Scientist: The target is a class I SAM-dependent methyltransferase from an unclassified Streptomyces, or possibly one domain of it.

Its sequence is: MTQRARWDESAPFGAASEHDDLEDFRAGEDMVRPFEAAEMGSVTGKSLLHLQCRLGHEALAWARRGASRVVGLDSSESAVEAARDLAADLGLPPDRASFVAADVYDAAGAVPDSAYDIVYTGPGALCRLPDLVRWAETAASLVAPSGFLYLADFHPLASSLIADDFSGDGSYPDFEGWGRQHTLGDVVTAVAATGLRLDFLHEHDGTHASVPLMYSLRASHAAGS

The starting minibinder has 63 residues: MSEKELEKAIIERLKKTVKKLEALGVSDQIQVDIIKHGAEILSGDPEIYVSPRSVRKFIEEVR

Here is the predicted structure of the unmutated complex.
């Protein structure tokens, strides 16, 4: 059985299709969060590297929002091919948007440029990484002198909210497969160890009890870099 | 447990999650982000992609 059959056509999510994604993107939709747009500031004229870009939707959203050059990197060959197809369908030439199939830990040797104004990692990426320190070192090595590293991700409390619904009835598989749940302390420590200065760590709540569901982190070279 | 039974259990979990997010006043976009992530991770397929359109329909039907 193929991996796509896990959500058969009778399920609410059905087999996802790249056709649906193209239609939504052409209609002007993207998944960039309002807090990301505010915290990233103007991307106009900037180069952006999207680490673990998957099918390229967010990387291409940044290109449409004004980034002059976007590079997406993902370890999945099929995801990278889908991202290239989407860029072509949108009329974006490779010098505006290009995609590289490589392990995130090898990014510095695989990407076409030595540094980027923005090194971006989006939600859901870090849980797939066993070595947070190597991710941080690689990302930091690619930040241009006046650039920054930006990370947006699900807060550990969001994962606990979902996990709590599964814990305790015993009828489901063990959910340790949610991916690796890095603590905020581990993330901040890994980024700080690179020598980048933390500009902020913001927690984003949308709850009555002020429970954060997402967080964002930006780090840049120390003053005068 | 059969694959169909697992899928139904995951769907019921995600319905409960939507109701919890609604009760907490979570914005539509963050609800989509969370439900999409849950549907992709719980599938057990690292290559799977769940479109935001399908997630929005799912959320609307739960509401």
């Amino acid at each position: 059985m193929t991996q796509r059959a896990r959500w058969d056509e009778s399920a609410p999510f059905g087999a996802a299709s790249e056709h649906d994604d193209l239609e939504d993107f052409r209609a002007g939709e993207d998944m960039v969060r309002p807090f990301e747009a505010a915290e990233m500031g103007s991307v106009t004229g900037k180069s952006l590297l999207h680490l673990q870009c998957r099918l390229g939707h967010e990387a291409l959203a940044w290109a449409r929002r004004g980034a002059s050059r976007v590079v997406g990197l993902d370890s999945s060959e099929s995801a990278v091919e889908a991202a290239r197809d989407l860029a072509a369908d949108l009329g974006l030439p490779p010098d505006r948007a290009s995609f590289v199939a490589a392990d995130v830990y090898d990014a510095a040797g695989a990407v076409p440029d030595s540094a980027y104004d923005i090194v971006y990692t989006g939600p859901g990426a870090l849980c797939r990484l066993p070595d947070l320190v190597r991710w941080a070192e690689t990302a930091a090595s690619l930040v241009a002198p006046s650039g920054f590293l930006y990370l947006a991700d699900f807060h550990p409390l969001a994962s606990s909210l979902i996990a709590d619904d599964f814990s305790g009835d015993g009828s489901y598989p063990d959910f340790e497969g949610w991916g690796r749940q890095h603590t905020l302390g581990d993330v901040v420590t890994a980024v700080a160890a690179t020598g980048l200065r933390l500009d902020f760590l913001h927690e984003h709540d949308g709850t009555h009890a002020s429970v954060p569901l997402m967080y964002s982190l930006r780090a840049s070279h120390a003053a005068g870099s | 447990m059969s694959e169909k039974e697992l899928e139904k259990a995951i769907i019921e979990r995600l319905k409960k999650t939507v109701k919890k997010l609604e009760a907490l006043g979570v914005s539509d976009q963050i609800q989509v982000d969370i439900i999409k992530h849950g549907a992709e991770i719980l599938s057990g397929d690292p290559e799977i992609y769940v479109s935001p359109r399908s997630v929005r329909k799912f959320i609307e039907e739960v509401r």

What is the site like?

Colleague: It spans loops, helices and strands, mixing aromatic residues such as the target's W7, F13 and F154 with charged ones such as its D24, R33 and R54. The structures and binding effects are all predicted, not measured, and may be mistaken.

Scientist: Each step mutates the template, the best design so far. Do K to R at position 20 and R to H at position 53 make a better or a worse binder?

Colleague: Neither; predicted binding is comparable, so the template stays. Binder position 20 trades a salt bridge with target D165 for a hydrogen bond to the target's L161 backbone. Position 53 trades its salt bridge with target D24 for a hydrogen bond. The replacements may offset the losses.

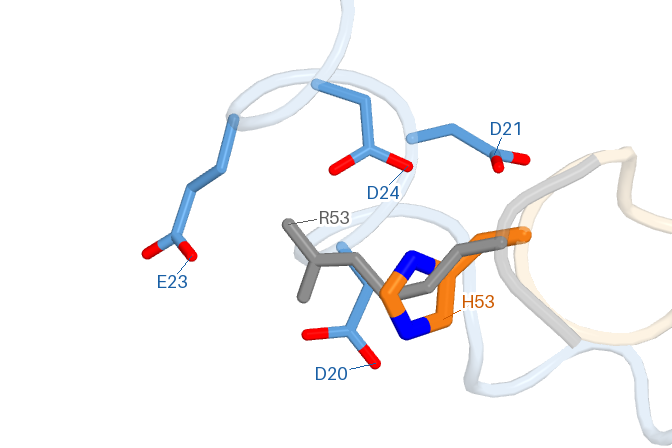
R to H at position 53 near target D20, D21 and D24, with the old side chain gray, the new one orange and target residues blue. Only one of the repeated predictions is pictured each time, with dashes for its possible hydrogen bonds; a bond that most other predictions lack is treated as absent in the text.

Scientist: Explain what I to L at position 41 and F to R at position 58 do.

Colleague: They impair predicted binding and are dropped. Binder L41 keeps target W178 and adds F175. Binder R58 gains a hydrogen bond to the target backbone but puts a charge against target P12 and F13, which may prefer an aromatic neighbor.

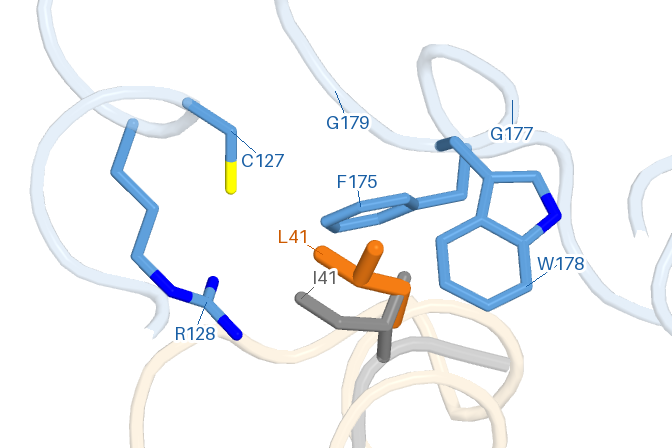
I to L at position 41, near target F175 and W178.

Scientist: Is binding impaired by E to I at position 7 and H to V at position 37?

Colleague: Yes, severely, in the prediction. In helix 1, binder I7 touches more of the target but loses glutamate's hydrogen bond to the target's W7 backbone. In helix 2, V37 still meets target F154 and W178, though it may fill the space less well. Either mutation could be responsible.

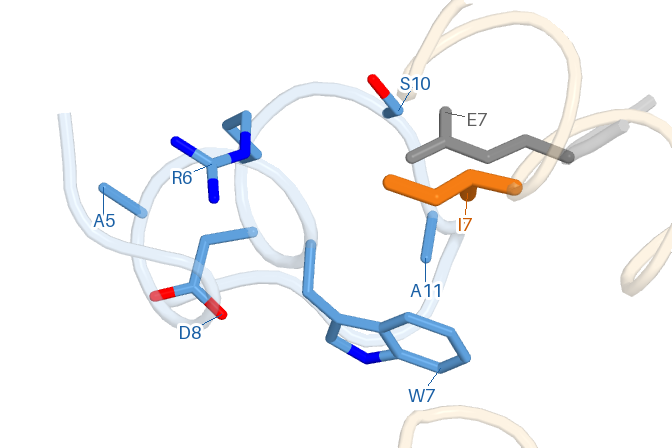
E to I at position 7, near target R6, W7 and S10.

Scientist: Is the binder improved by R to I at position 13 and V to R at position 50?

Colleague: It appears not; predicted binding hardly changes. Binder I13 leaves the patch around target I162 for Y172, and R50 loses valine's contact with target F13. A new salt bridge from binder K20 to target D164 may compensate.

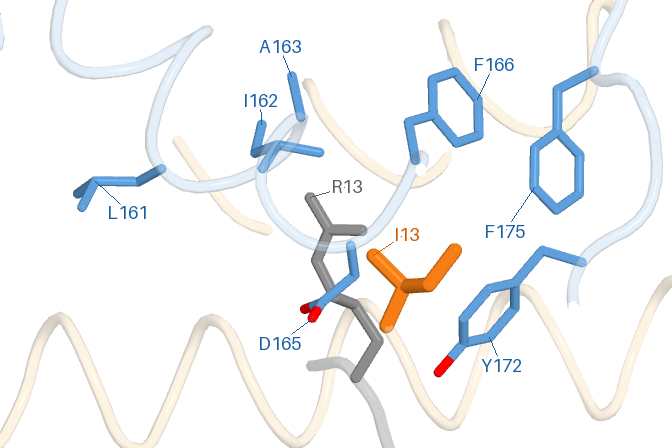
R to I at position 13, near target I162, F166 and Y172.

Scientist: Choose a label for R to Y at position 13 with Y to K at position 49: beneficial, detrimental or neutral.

Colleague: Neutral, as modelled. Binder Y13 gives up the hydrogen bond to target I162 but bonds to target W178 and the D164 backbone. Binder K49 loses target H57 and lies along R54, L55 and A79. The exchanges seem to balance.

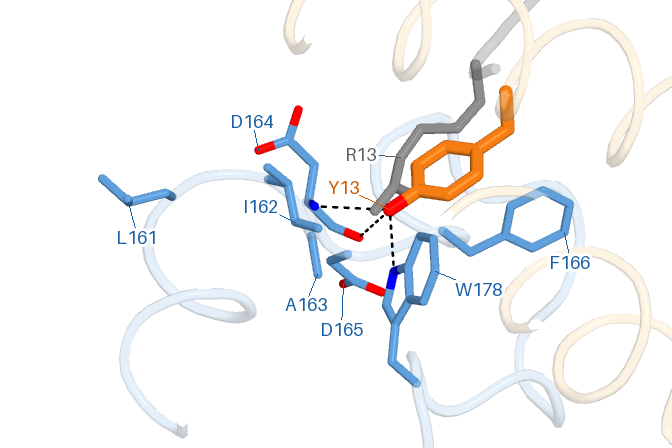
R to Y at position 13, near target D164, F166 and W178.

Scientist: Rate I to T at position 30 with D to V at position 33: helps, hurts or neutral?

Colleague: It hurts predicted binding badly. Binder V33 gains nonpolar contacts but cannot keep the salt bridge to target R33. Binder T30 hydrogen-bonds to target D205, yet brings a polar group beside target L213. Either change in helix 2 could be costly.

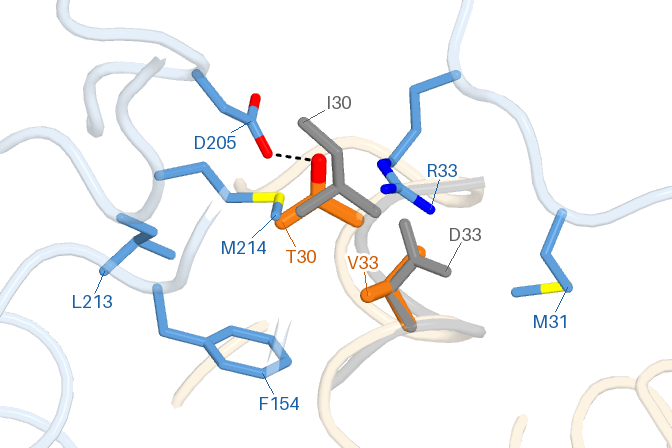
D to V at position 33 and I to T at position 30, near target R33, D205 and L213.

Scientist: Would R to H at position 13 and D to E at position 33 give a better or a worse binder?

Colleague: A better one, by prediction, and this becomes the template. Binder H13 keeps the hydrogen bond to the target's I162 backbone. Binder E33 retains the salt bridge to target R33 and now touches M214, plausibly thanks to its extra methylene. This step doesn't separate their contributions.

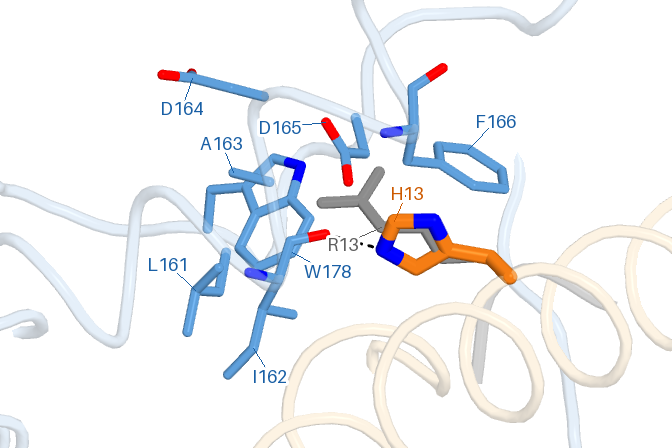
R to H at position 13, near target I162, D165 and F166.

Scientist: What do A to L at position 9 and I to L at position 48 do to binding?

Colleague: They are expected to leave it about the same, so neither is kept. Binder L9 retains target Y172 but loses F166. In the binder's loop, L48 preserves both the contact with target W7 and its own backbone hydrogen bond to target R54.

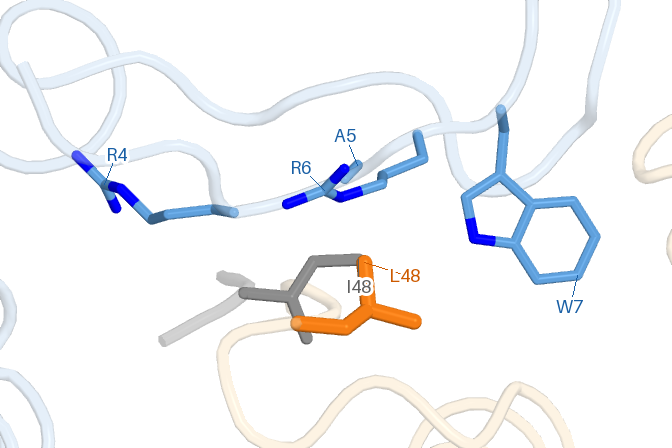
I to L at position 48, near target R6 and W7.

Scientist: Does binding suffer with E to H at position 33 and S to P at position 51?

Colleague: Yes, the predicted loss is large. Binder H33 loses the salt bridge to target R33 and the contacts with F154 and M214. Binder P51 has no hydroxyl to hydrogen-bond with target D24, as serine does. Both losses may matter.

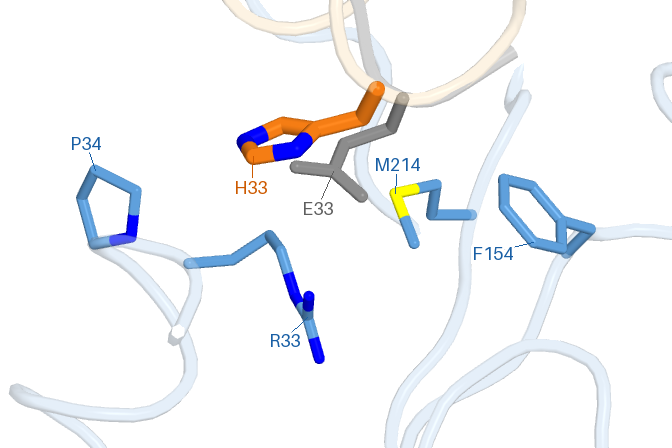
E to H at position 33, near target R33, F154 and M214.

Scientist: Do I to W at position 48 and Y to L at position 49 improve the binder?

Colleague: It appears not; computed binding is far worse. Binder W48 loses the backbone hydrogen bond to target R54, and L49 loses tyrosine's bond to target D24 and contact with H57. New backbone bonds form nearby, suggesting that the loop settles into a less favorable arrangement.

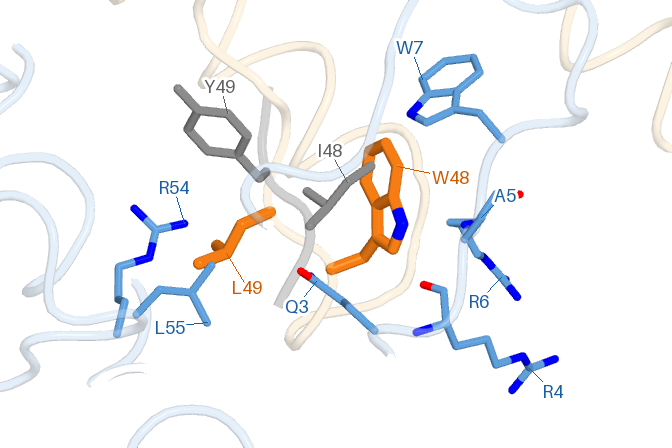
Y to L at position 49 and I to W at position 48, near target W7, R54 and L55.

Scientist: Are I to S at position 41 and E to T at position 47 beneficial, detrimental or neutral?

Colleague: Neutral in the prediction, so the template stands. Binder S41 gives up target W178, while binder H37 picks up that contact. Binder T47 swaps hydrogen bonds with target S76 and S78 for one to the A5 backbone. These gains may cover the losses.

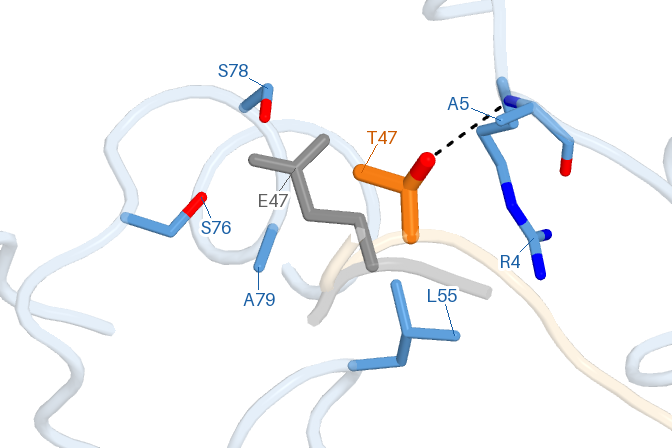
E to T at position 47, near target A5, S76 and S78.

Scientist: Do S to T at position 27 and A to D at position 39 help, hurt or neither?

Colleague: They are predicted to hurt greatly. The variant can't be placed reliably on the target, so its contacts are unknown. In the template, S27 only grazes the target, while A39 nestles against target W7 and F13. A charge between those rings is a plausible cause, but unproven.

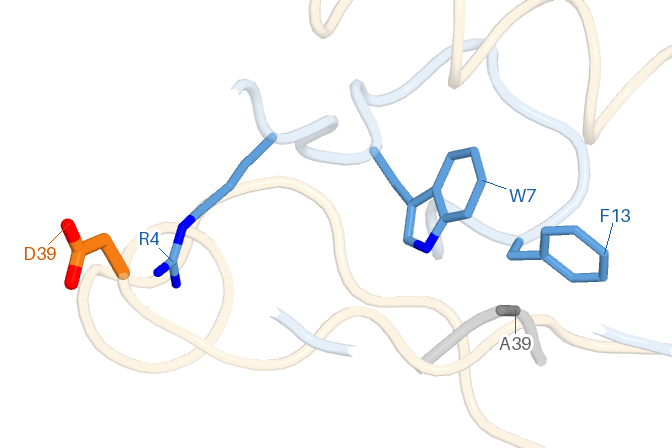
A to D at position 39, with the variant laid onto the template's pose, near target W7 and F13.

Scientist: Assess I to Y at position 35 with I to L at position 48: better or worse?

Colleague: Much worse, as modelled. Binder Y35 still touches target F13, while L48 loses its backbone hydrogen bond to target R54. Since L48 is tolerated in an earlier step, suspicion falls on the bulky tyrosine or on the combination.

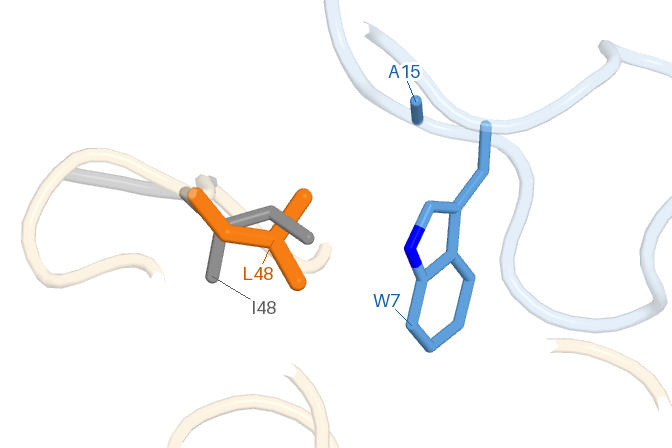
I to L at position 48, near target W7 and A15.

Scientist: Explain the effect of S to R at position 2 and L to N at position 6.

Colleague: Predicted binding is essentially unchanged, and neither is kept. Binder R2 finds no lasting partner, and N6 leaves target A5 and only brushes F166. Both positions seem peripheral.

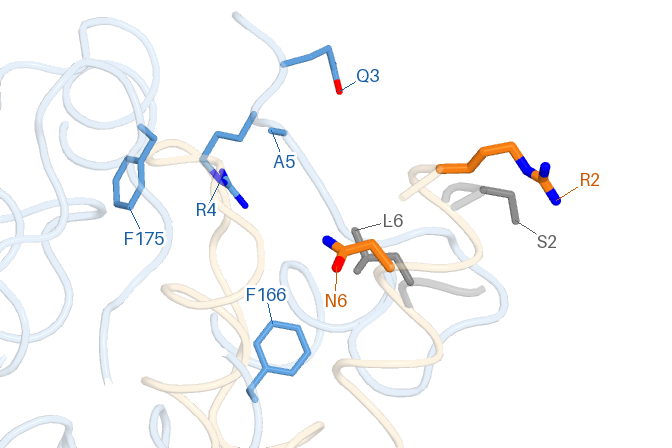
L to N at position 6 and S to R at position 2, near target Q3, A5 and F166.

Scientist: Is binding impaired by A to K at position 9 and I to V at position 48?

Colleague: Not at all; it is predicted to improve, and both join the template. Binder K9 adds a hydrogen bond to the target's F166 backbone. The smaller V48 loses target W7 but keeps its backbone bond to target R54, while neighboring Y49 gains a hydrogen bond to target H57. Either mutation, or both, may supply the benefit.

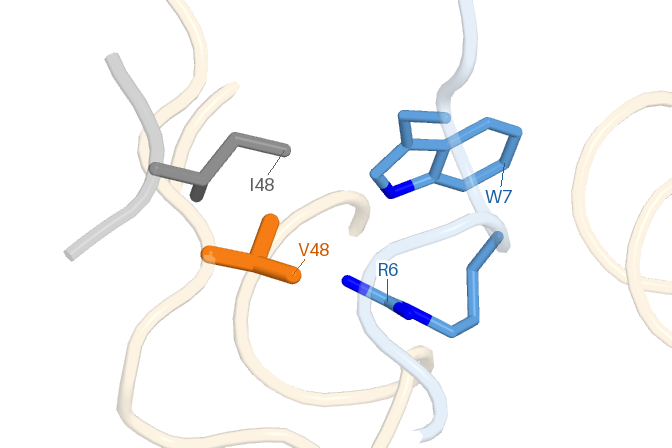
I to V at position 48, near target R6 and W7.

Scientist: Is this template improved by H to N at position 13 and P to K at position 52?

Colleague: Apparently not; computed binding is similar, so it stays. Binder N13 hydrogen-bonds to the target backbone at I162 and F166. Binder K52 bonds through its backbone to target D21, but its charge sits near target R33, perhaps cancelling the gains.

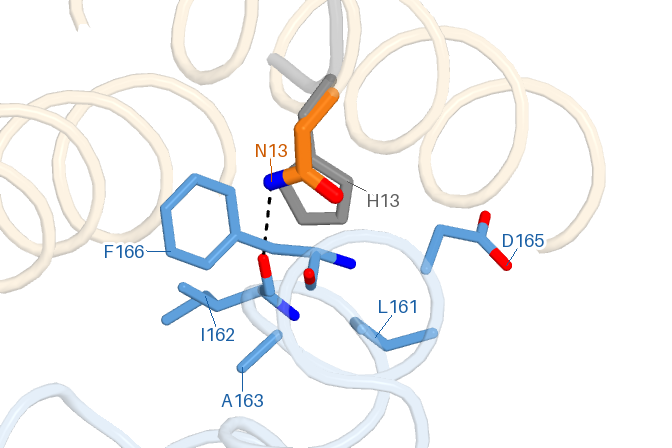
H to N at position 13, near target I162 and F166.

Scientist: Which label fits K to R at position 9 with R to N at position 53?

Colleague: Detrimental, by prediction. Binder R9 keeps the hydrogen bond to target F166, but N53 loses the salt bridges from helix 3 to target D20, E23 and D24. Histidine, tolerated there earlier, still engages that acidic patch, so losing contact may matter more than losing charge.

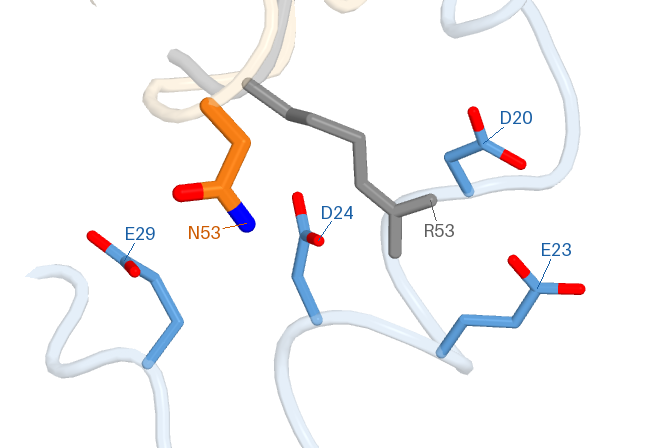
R to N at position 53, near target D20, E23 and D24.

Scientist: How do you rate H to N at position 37 with D to E at position 45?

Colleague: The pair hurts modelled binding. Binder N37 keeps target F154 but loses I162. Binder E45, despite keeping the charge, loses the salt bridge to target R6. Either loss could explain the decline.

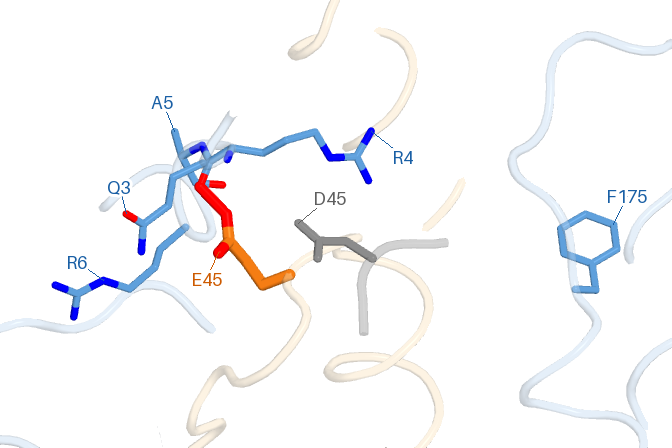
D to E at position 45, near target R4, A5 and R6.

Scientist: Which design is best overall?

Colleague: The one carrying K9, H13, E33 and V48. It is predicted to bind better than the start, with a confidently modelled interface.

Its sequence is: MSEKELEKKIIEHLKKTVKKLEALGVSDQIQVEIIKHGAEILSGDPEVYVSPRSVRKFIEEVR

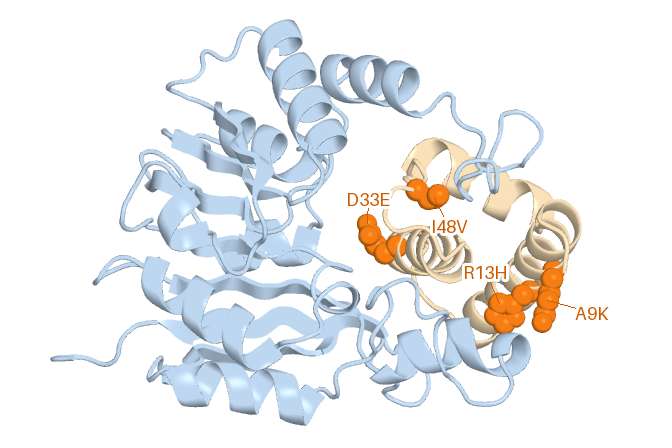
The final complex, with the target pale blue, the binder pale orange and side chains that differ from the start as orange spheres.

Scientist: So what does this target want from a binder?

Colleague: The mutations come in pairs, so individual preferences are inferences. The predictions favor an acid at binder position 33 facing target R33, with glutamate also reaching M214. They favor K9 bonding to the target's F166 backbone, a modest aliphatic residue at 48 that preserves the backbone bond to target R54, and a residue at 53, such as arginine, that reaches the acidic patch around target D24.

They also favor keeping binder A39, I35 and F58 toward target F13, I30 against target L213 and H37 against target F154, with E7 and D45 as polar partners for the target's N-terminal loop. Binder position 13 accepts varied side chains. The predictions argue against added charge at 39 or 58, large aromatics at 35 or 48, smaller residues at 30 or 37, and removing the acid at 33.